# Mutating a helical minibinder against a GAF domain-containing protein

The site on this GAF domain-containing protein from Lactobacillaceae poses a mixed chemical problem. Its helices display leucines and alanines alongside a glutamine and a histidine, while the neighbouring loops carry acidic side chains. A binder has to cover nonpolar surface while accommodating polar groups that are costly to take out of water.

Target sequence: MTPIDSLLPAQLAALSEGETNPITIMANASALLFHALDAVNWAGVYLFSARTGTLDLGPFNGEVACTHIEPGKGVVGTAYAKNQALRVPDVHQFAGHIACDAASNAEIVLPLRHAGQVFGILDIDSTTFDRFSEADEQVLGKFADCLADSLDAATLAKVY

Starting binder, 64 residues: MTPAERRLRSRIRLFRQATSKYRRAQRVLASGKASPEEAERLRRRARIDLLVAQATRRRIEAAQ

Structure prediction before any mutation:
Amino acid sequence: MTPIDSLLPAQLAALSEGETNPITIMANASALLFHALDAVNWAGVYLFSARTGTLDLGPFNGEVACTHIEPGKGVVGTAYAKNQALRVPDVHQFAGHIACDAASNAEIVLPLRHAGQVFGILDIDSTTFDRFSEADEQVLGKFADCLADSLDAATLAKVY
Amino acid sequence: MTPAERRLRSRIRLFRQATSKYRRAQRVLASGKASPEEAERLRRRARIDLLVAQATRRRIEAAQ
């Protein structure tokens, strides 16, 4: 499995520079991950909504997905509640896994933070078990930080 | 080195890398050796590299 290219965060930054629309930024971030990475079958964003108390589906590439995830539930909900990246080599062994796509075997989730406060989760699935290494997590963590930095929290709140 | 000079060098490096990756993908596609699925994936990745190269070129030109 080819290591994730360390240029990936810089590519996102280049595509997002000058862009103020958060939907546009997240949509291209999803497409970048989905098409640039090997063996990825889903890449997208979940955003916390104070109105619903759930993580709601944002822009993504892949098969139709769960639209609302409760904090503490599944990989995404657990990463949100813990404010912590999770790298899951086998989703079928994850307690409380929510099987939105039967083809998914591995998953990595990364918090999207503003001033240390998590407001969303970047979620990436693979059909390959143990797809994501510790080094991949470091690159994807930088990607998630870049994505979070590119988003305008005030404008984002108005969208969802 | 100033922050502006550092940003310019970083953008030039990214532009060169994106251009190089784009050209490599085009050579593979032109060879006719890629399977249909591999060729489609290469075209999609090459489009990313092209867009990155275009965006960085605009920033390089604006700094000069």
């Amino acid at each position: 499995m080819t290591p994730i290219d360390s240029l990936l965060p810089a590519q996102l930054a280049a595509l997002s520079e000058g862009e103020t629309n958060p939907i546009t930024i997240m949509a291209n971030a999803s497409a970048l991950l989905f098409h640039a990475l090997d063996a990825v079958n889903w890449a997208g964003v979940y955003l916390f909504s104070a109105r619903t108390g759930t993580l709601d589906l944002g822009p993504f590439n892949g098969e139709v997905a769960c639209t609302h995830i409760e904090p503490g539930k599944g990989v995404v909900g657990t990463a949100y509640a813990k404010n912590q990246a999770l790298r899951v080599p086998d989703v079928h062994q994850f307690a409380g896994h929510i099987a939105c796509d039967a083809a998914s075997n591995a998953e990595i989730v990364l918090p999207l933070r503003h001033a240390g406060q998590v407001f969303g989760i970047l979620d990436i699935d693979s059909t390959t078990f143990d797809r994501f290494s510790e080094a991949d997590e470091q690159v994807l963590g930088k990607f998630a930080d870049c994505l979070a930095d590119s988003l305008d929290a005030a404008t984002l709140a108005k969208v969802y | 080195m100033t922050p502006a000079e550092r940003r310019l060098r970083s953008r030039i490096r990214l532009f060169r890398q994106a251009t190089s990756k784009y050209r490599r993908a085009q050579r593979v596609l032109a060879s006719g050796k890629a399977s249909p699925e591999e060729a489609e994936r290469l075209r999609r990745r090459a489009r990313i590299d092209l867009l990155v190269a275009q965006a960085t070129r605009r920033r390089i030109e604006a700094a000069q």

All structures and binding effects described here are computed predictions, and none is an experimental measurement.

The starting binder meets the target with two helices. On helix 1, Leu14 and Gln17 lie against target Ala10 and Leu7, while Arg11 and Lys21 form salt bridges with target Glu17 and Asp5. On helix 2, Arg44 and Arg45 engage the target's His35 to Asp38 segment, Ile48 meets target Leu32, Val52 covers target Gln11 and Leu15, and Arg59 pairs with target Glu17. Mutations are always in the binder, and each variant is built from and compared with the current lead, initially this design.

Variant 1. Q17E+R45I leaves the ranking essentially unchanged and is not kept. On helix 1, Glu17 rests against target Leu7 as the glutamine does. On helix 2, Ile45 retains contact with target Ala36 but gives up the arginine's salt bridge to target Asp38 and its hydrogen bond to the target His35 backbone. Binder Ile48 also gains contact with that alanine, so nonpolar packing may offset the polar losses.

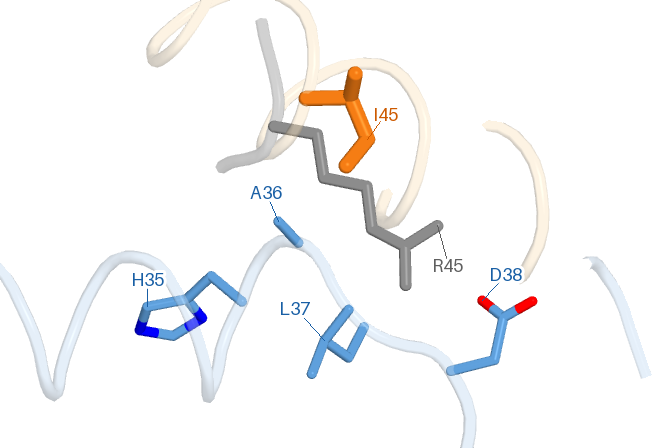
R45I beside target His35, Ala36 and Asp38, with the old side chain in gray, the new one in orange and target residues in blue. In every panel, a dashed line is a polar contact in that particular model; the text follows the consensus of the predictions, so the two can differ.

Variant 2. With R45K+I48H+L51F, the modelled interface deteriorates sharply, and the binder cannot be placed reliably. In the current lead, Arg45 pairs with target Asp38, Ile48 meets target Leu32, and Leu51 grazes target Leu15. A polar imidazole may be a poor partner for leucine, but three simultaneous changes on helix 2 leave the cause open.

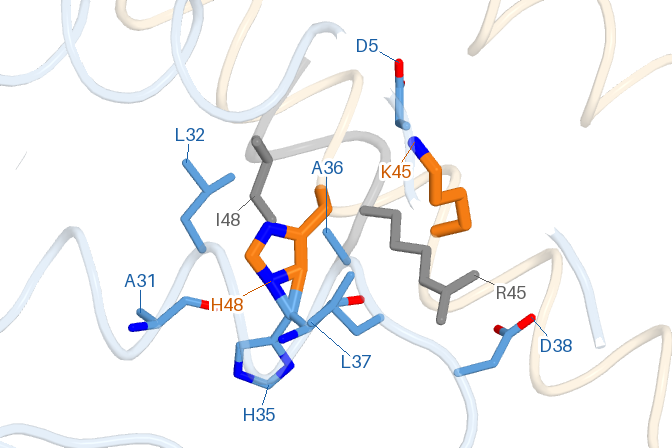
I48H and R45K near target Leu32, His35, Ala36 and Asp38.

Variant 3. K21R+V52Y ranks lower and yields no dependable bound structure. The original Lys21 forms a salt bridge with target Asp5, and Val52 sits against target Gln11 and Leu15. Tyrosine plausibly needs more room than this helix-to-helix contact offers, although the change of cation could also contribute.

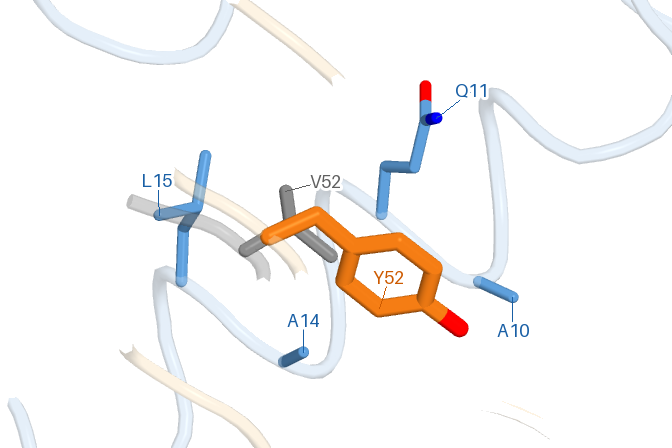
V52Y beside target Gln11, Ala14 and Leu15.

Variant 4. L14I+V52I is predicted to be harmful, and its docking is uncertain. Both changes look conservative, yet one moves a side-chain branch closer to the backbone opposite target Ala10, and the other adds a carbon opposite target Gln11 and Leu15. Since both positions stay hydrophobic, shape probably matters at one or both.

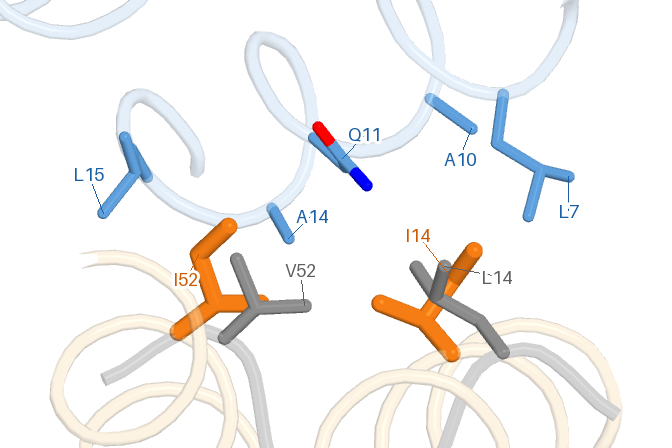
V52I and L14I with target Ala10, Gln11 and Leu15.

Variant 5. The pair V52L+R59K ranks lower, with no trustworthy placement on the target. Leucine lengthens the side chain facing target Gln11 and Leu15. Lysine keeps the charge of Arg59, which engages both the carboxylate and the backbone of target Glu17, but has less reach and fewer hydrogen-bond donors. This variant cannot separate the two effects.

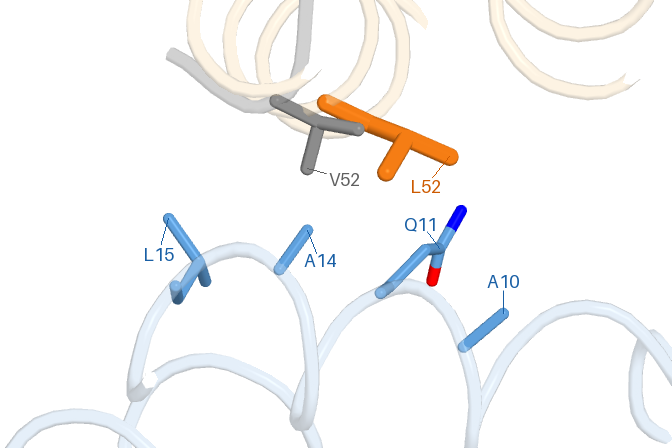
V52L next to target Gln11 and Leu15.

Variant 6. S35T+R45L improves the modelled interface and becomes the current lead. Loop position 35 makes no lasting target contact as serine or threonine. Leu45 lies against target Ala36, without the arginine's bonds to target His35 and Asp38. Leucine suits a small nonpolar neighbour and favors a helix more than the isoleucine of variant 1, which may explain the difference, though the accompanying mutations also differ.

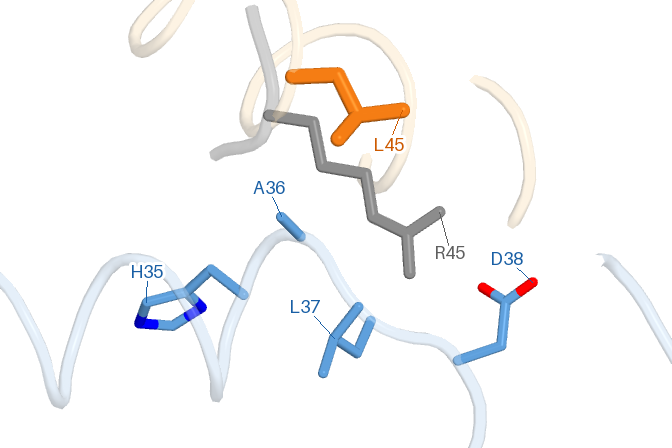
R45L beside target His35, Ala36 and Asp38.

Variant 7. R41Y+I48F+L51F ranks far lower, and no bound arrangement is convincing. It removes the salt bridge from binder Arg41 to target Asp38 and puts rings where Ile48 meets target Leu32 and Ala36 and where Leu51 skims target Leu15. Crowding along helix 2, the lost charge, or both could be responsible.

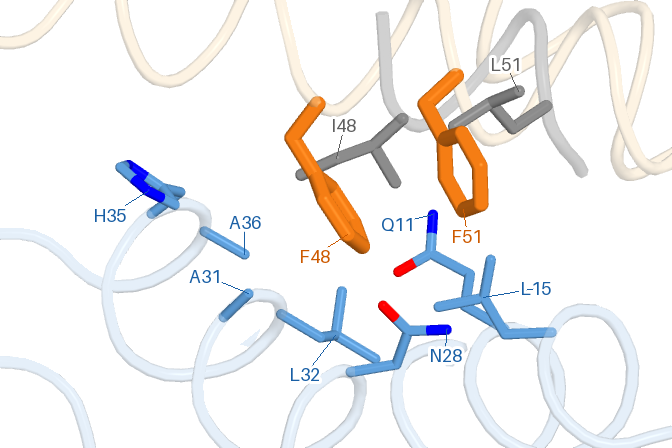
I48F and L51F with target Leu15, Leu32 and Ala36.

Variant 8. L14F+A55H is predicted to be harmless but no better, so the current lead stays. Phe14 spans target Ala10 and Gln11, where leucine meets only the alanine. Ala55 just brushes target Ala14, whereas His55 lies against target Leu15 and hydrogen-bonds to its backbone. The binder shifts: its Arg6 and Arg7 replace Arg11 as partners of target Glu17, and its Arg41 reaches target Thr2. Binder Arg44 and Ile48 lose their packing with target His35 and Leu32, perhaps cancelling the gains.

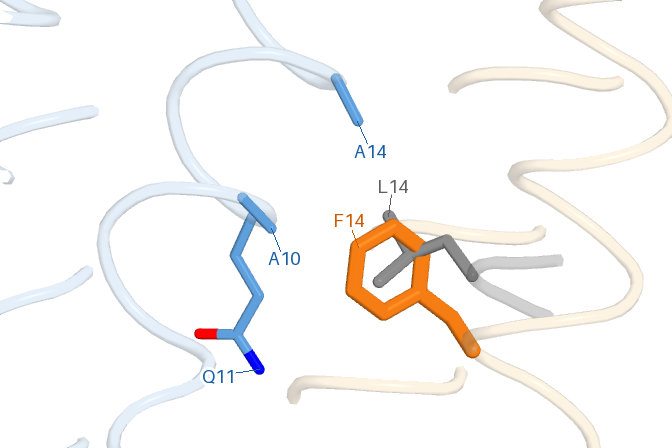
L14F near target Ala10 and Gln11, with the old binder laid onto the new pose.

Variant 9. Under R11L+L51Y+R59E, the modelled interface deteriorates severely and the binder's position becomes uncertain. Both arginines form salt bridges with target Glu17 in the current lead. Removing one positive charge and reversing the other probably turns attraction into repulsion, and the tyrosine near target Leu15 may add a steric cost.

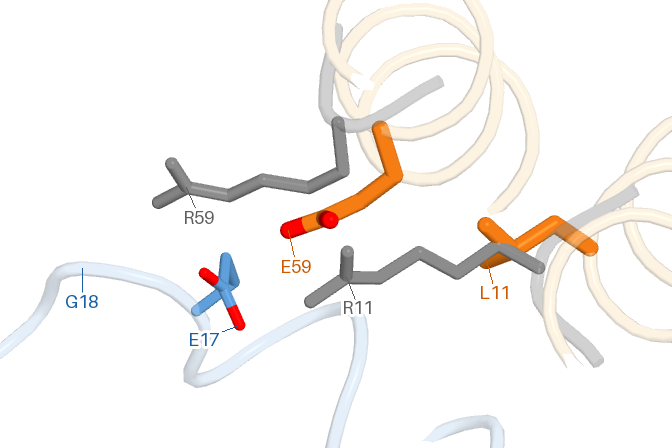
R59E and R11L beside target Glu17 and Gly18.

Variant 10. L14F+L50Y+A55H ranks higher, and all three mutations are carried forward. Phe14 again covers target Ala10 and Gln11, His55 engages target Leu15, and the binder shifts with the same gains and losses as in variant 8. Only L50Y distinguishes the two variants, yet this helix 2 position has no steady target contact before or after. The contacts do not explain its benefit.

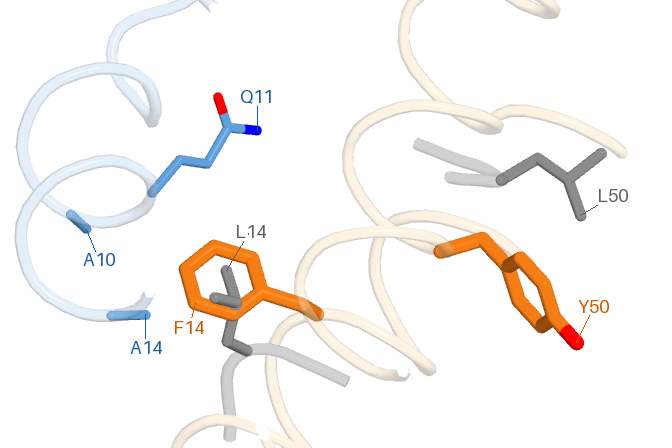
L14F and L50Y with target Ala10, Gln11 and Ala14, the old binder overlaid on the new pose.

Variant 11. Q26D+R59K is predicted to be helpful and gives the new current lead. In the shifted pose, Arg59 hydrogen-bonds to the backbone of target Glu17 and Gly18. Lys59 instead bonds to the backbone of target Ala14, Leu15 and Glu17 and forms a salt bridge with that glutamate, while binder His55 loses its hydrogen bond. The compact ammonium group may suit the carbonyls at this helix end. Asp26 on helix 1 has no stable target contact, but a contribution cannot be excluded.

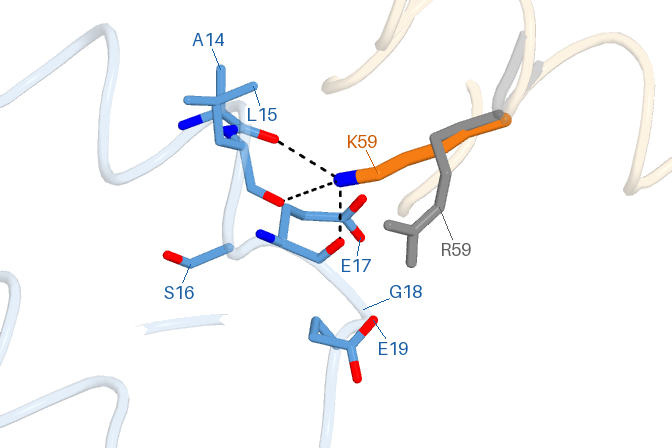
R59K among target Ala14, Leu15, Glu17 and Gly18.

Variant 12. Q17K+H55D+K59L ranks much lower. Binder Lys17 and Asp55 preserve contact with target Leu7 and Leu15, respectively, but Leu59 only skims the residues to which lysine bonds. Binder Arg7 also loses target Glu17. These polar losses appear to outweigh any relief as binder Asp49 parts from the like-charged target Asp5, and Asp55 may itself be unfavorable near backbone carbonyls.

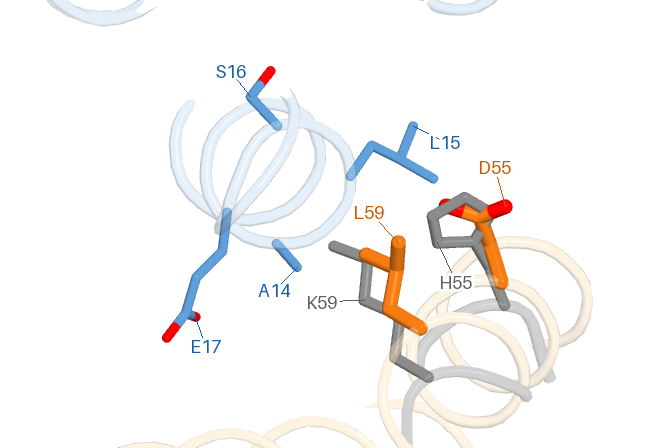
K59L and H55D beside target Ala14, Leu15 and Glu17.

Variant 13. I48F+H55F is predicted to be very harmful, leaving no credible docked structure. In the current lead, Ile48 fits against target His35 and Ala36, and His55 against target Leu15. Phenylalanine at 48 is shared with variant 7, which suggests that its rigid ring is too bulky there, although neither variant tests it alone.

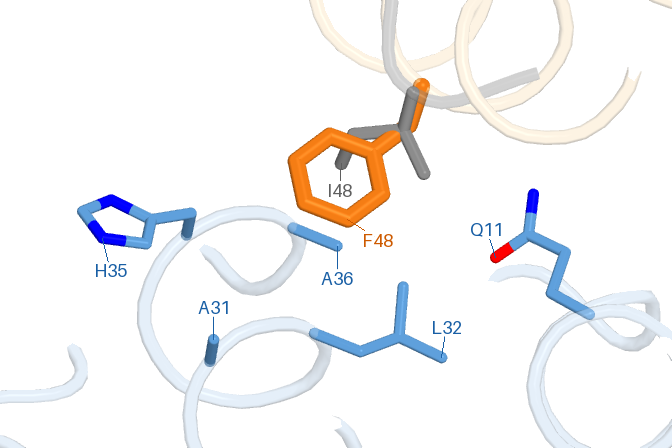
I48F near target Leu32, His35 and Ala36.

Variant 14. With F14V+L45S+D49L, the design ranks far lower and its placement is unresolved. Valine shrinks the side chain covering target Ala10 and Gln11, and serine removes nonpolar surface opposite target Ala36. Replacing Asp49 on helix 2 eliminates a like charge near target Asp5, but also a hydrogen bond to target Gln11. Any of these losses could matter.

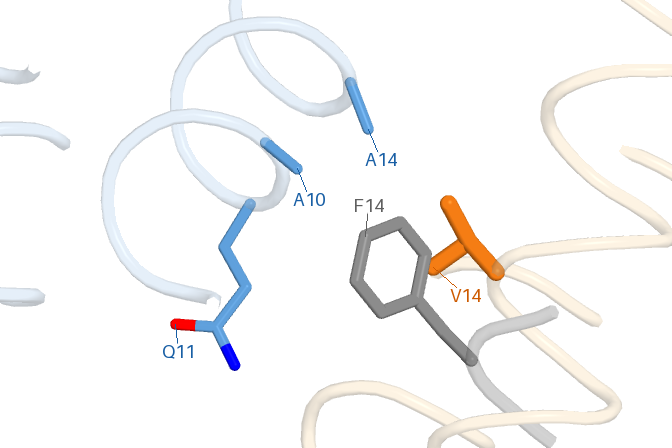
F14V beside target Ala10 and Gln11, with the variant laid onto the earlier design's pose.

Variant 15. Q17M+V52A makes the modelled interface deteriorate greatly, with no reliable new contacts to inspect. Methionine replaces the glutamine lying against target Leu7, and alanine may leave a gap over target Gln11 and Leu15. Together with variants 3 to 5, this suggests a narrow size preference at binder position 52, though every test includes a second mutation.

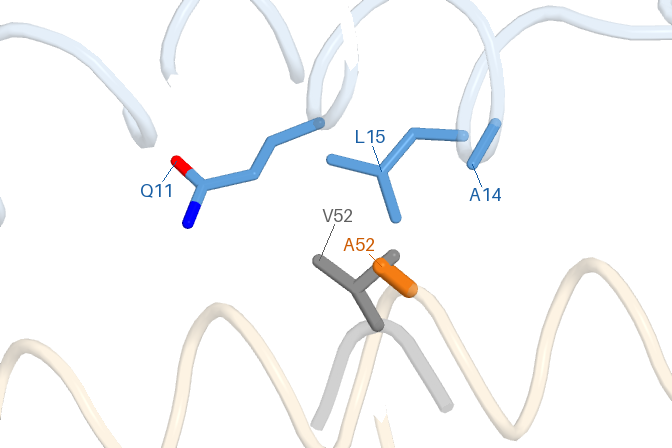
V52A with target Gln11, Ala14 and Leu15.

Variant 16. The combination I48R+K59R ranks far lower and cannot be docked with confidence. Arginine at 48 brings a long, charged side chain to the isoleucine's contact with target His35 and Ala36. Arginine at 59 replaces the lysine bonded around target Glu17. Because earlier leads accommodate Arg59, position 48 is the likelier source of so large a drop.

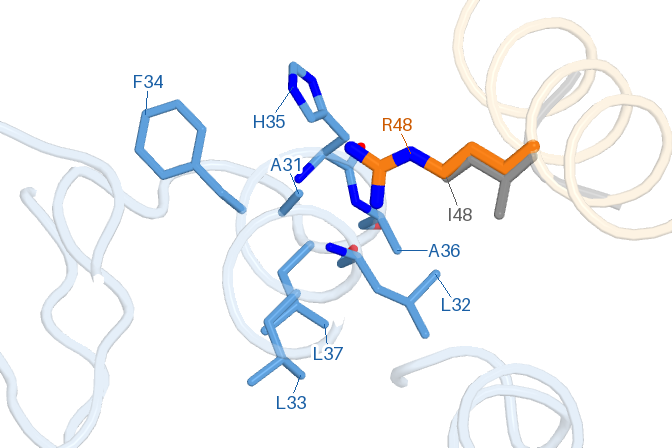
I48R near target Leu32, His35 and Ala36, with the variant overlaid on the earlier design's pose.

Variant 17. R41K+D49L is predicted to be strongly harmful, and the bound geometry is uncertain. In the current lead, Arg41 touches target Thr2, hydrogen-bonds to the target Pro3 backbone and pairs with target Asp38, a span that lysine may not cover. As in variant 14, D49L sacrifices the hydrogen bond to target Gln11, so removing an apparent charge repulsion does not guarantee a gain.

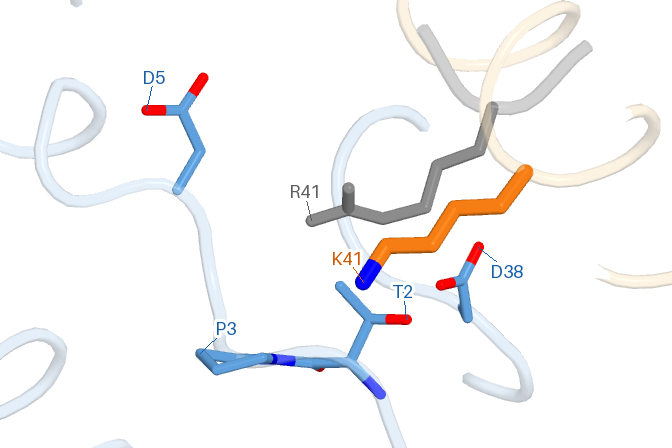
R41K among target Thr2, Pro3, Asp5 and Asp38, with the variant placed on the earlier design's pose.

Variant 18. With S10T+R13F, the modelled interface improves, and both helix 1 mutations are kept. Thr10, like serine, makes only glancing contact with target Ala14. Arg13 scarcely reaches target Leu7 and Ala10, whereas Phe13 settles against that leucine. The added nonpolar contact is the likeliest explanation, though it is not tested alone, and the gain comes despite binder Lys59 losing its hydrogen bond to target Leu15.

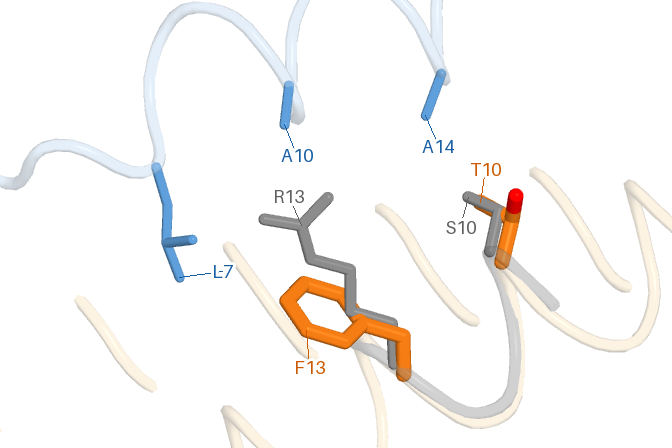
R13F and S10T beside target Leu7, Ala10 and Ala14.

Variant 18 is the best design overall. It carries S10T+R13F+L14F+Q26D+S35T+R45L+L50Y+A55H+R59K, ranks far higher than the start, and has a confidently predicted interface.

Final sequence: MTPAERRLRTRIFFFRQATSKYRRADRVLASGKATPEEAERLRRLARIDYLVAQHTRRKIEAAQ

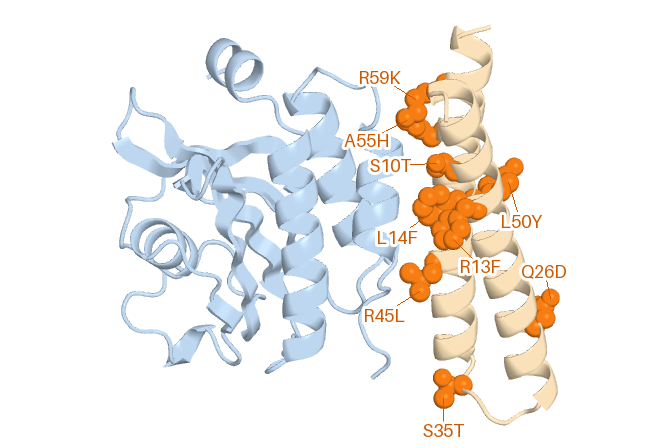
The final complex, with the target in pale blue, the binder in pale orange and side chains that differ from the start as orange spheres.

For this target, the predictions favor a closely fitted, largely nonpolar centre. Binder helix 1 accommodates aromatic rings, with Phe13 joining Gln17 on target Leu7 and Phe14 covering target Ala10 and Gln11. Helix 2 appears to prefer aliphatic side chains of particular sizes: Leu45 against target Asp5 and Ala36, Ile48 against target His35 and Ala36, and Val52 against target Gln11 and Leu15. Binder His55 extends the cover over that leucine.

Around this centre, the predictions favor cations facing the acidic loops, several of which also bond to the backbone. Binder Arg7 and Lys59 pair with target Glu17, binder Lys21 with target Asp5, and binder Arg41 and Arg44 with target Asp38. Binder Asp49 appears worth keeping for its hydrogen bond to target Gln11, despite the like charge nearby.

The lower-ranked variants argue against rings or charge at binder position 48, rings at 51, a larger or smaller residue than valine at 52, leucine at 49, and loss of the positive charge at 59. Each of these cautions is inferred from mutations made in combination.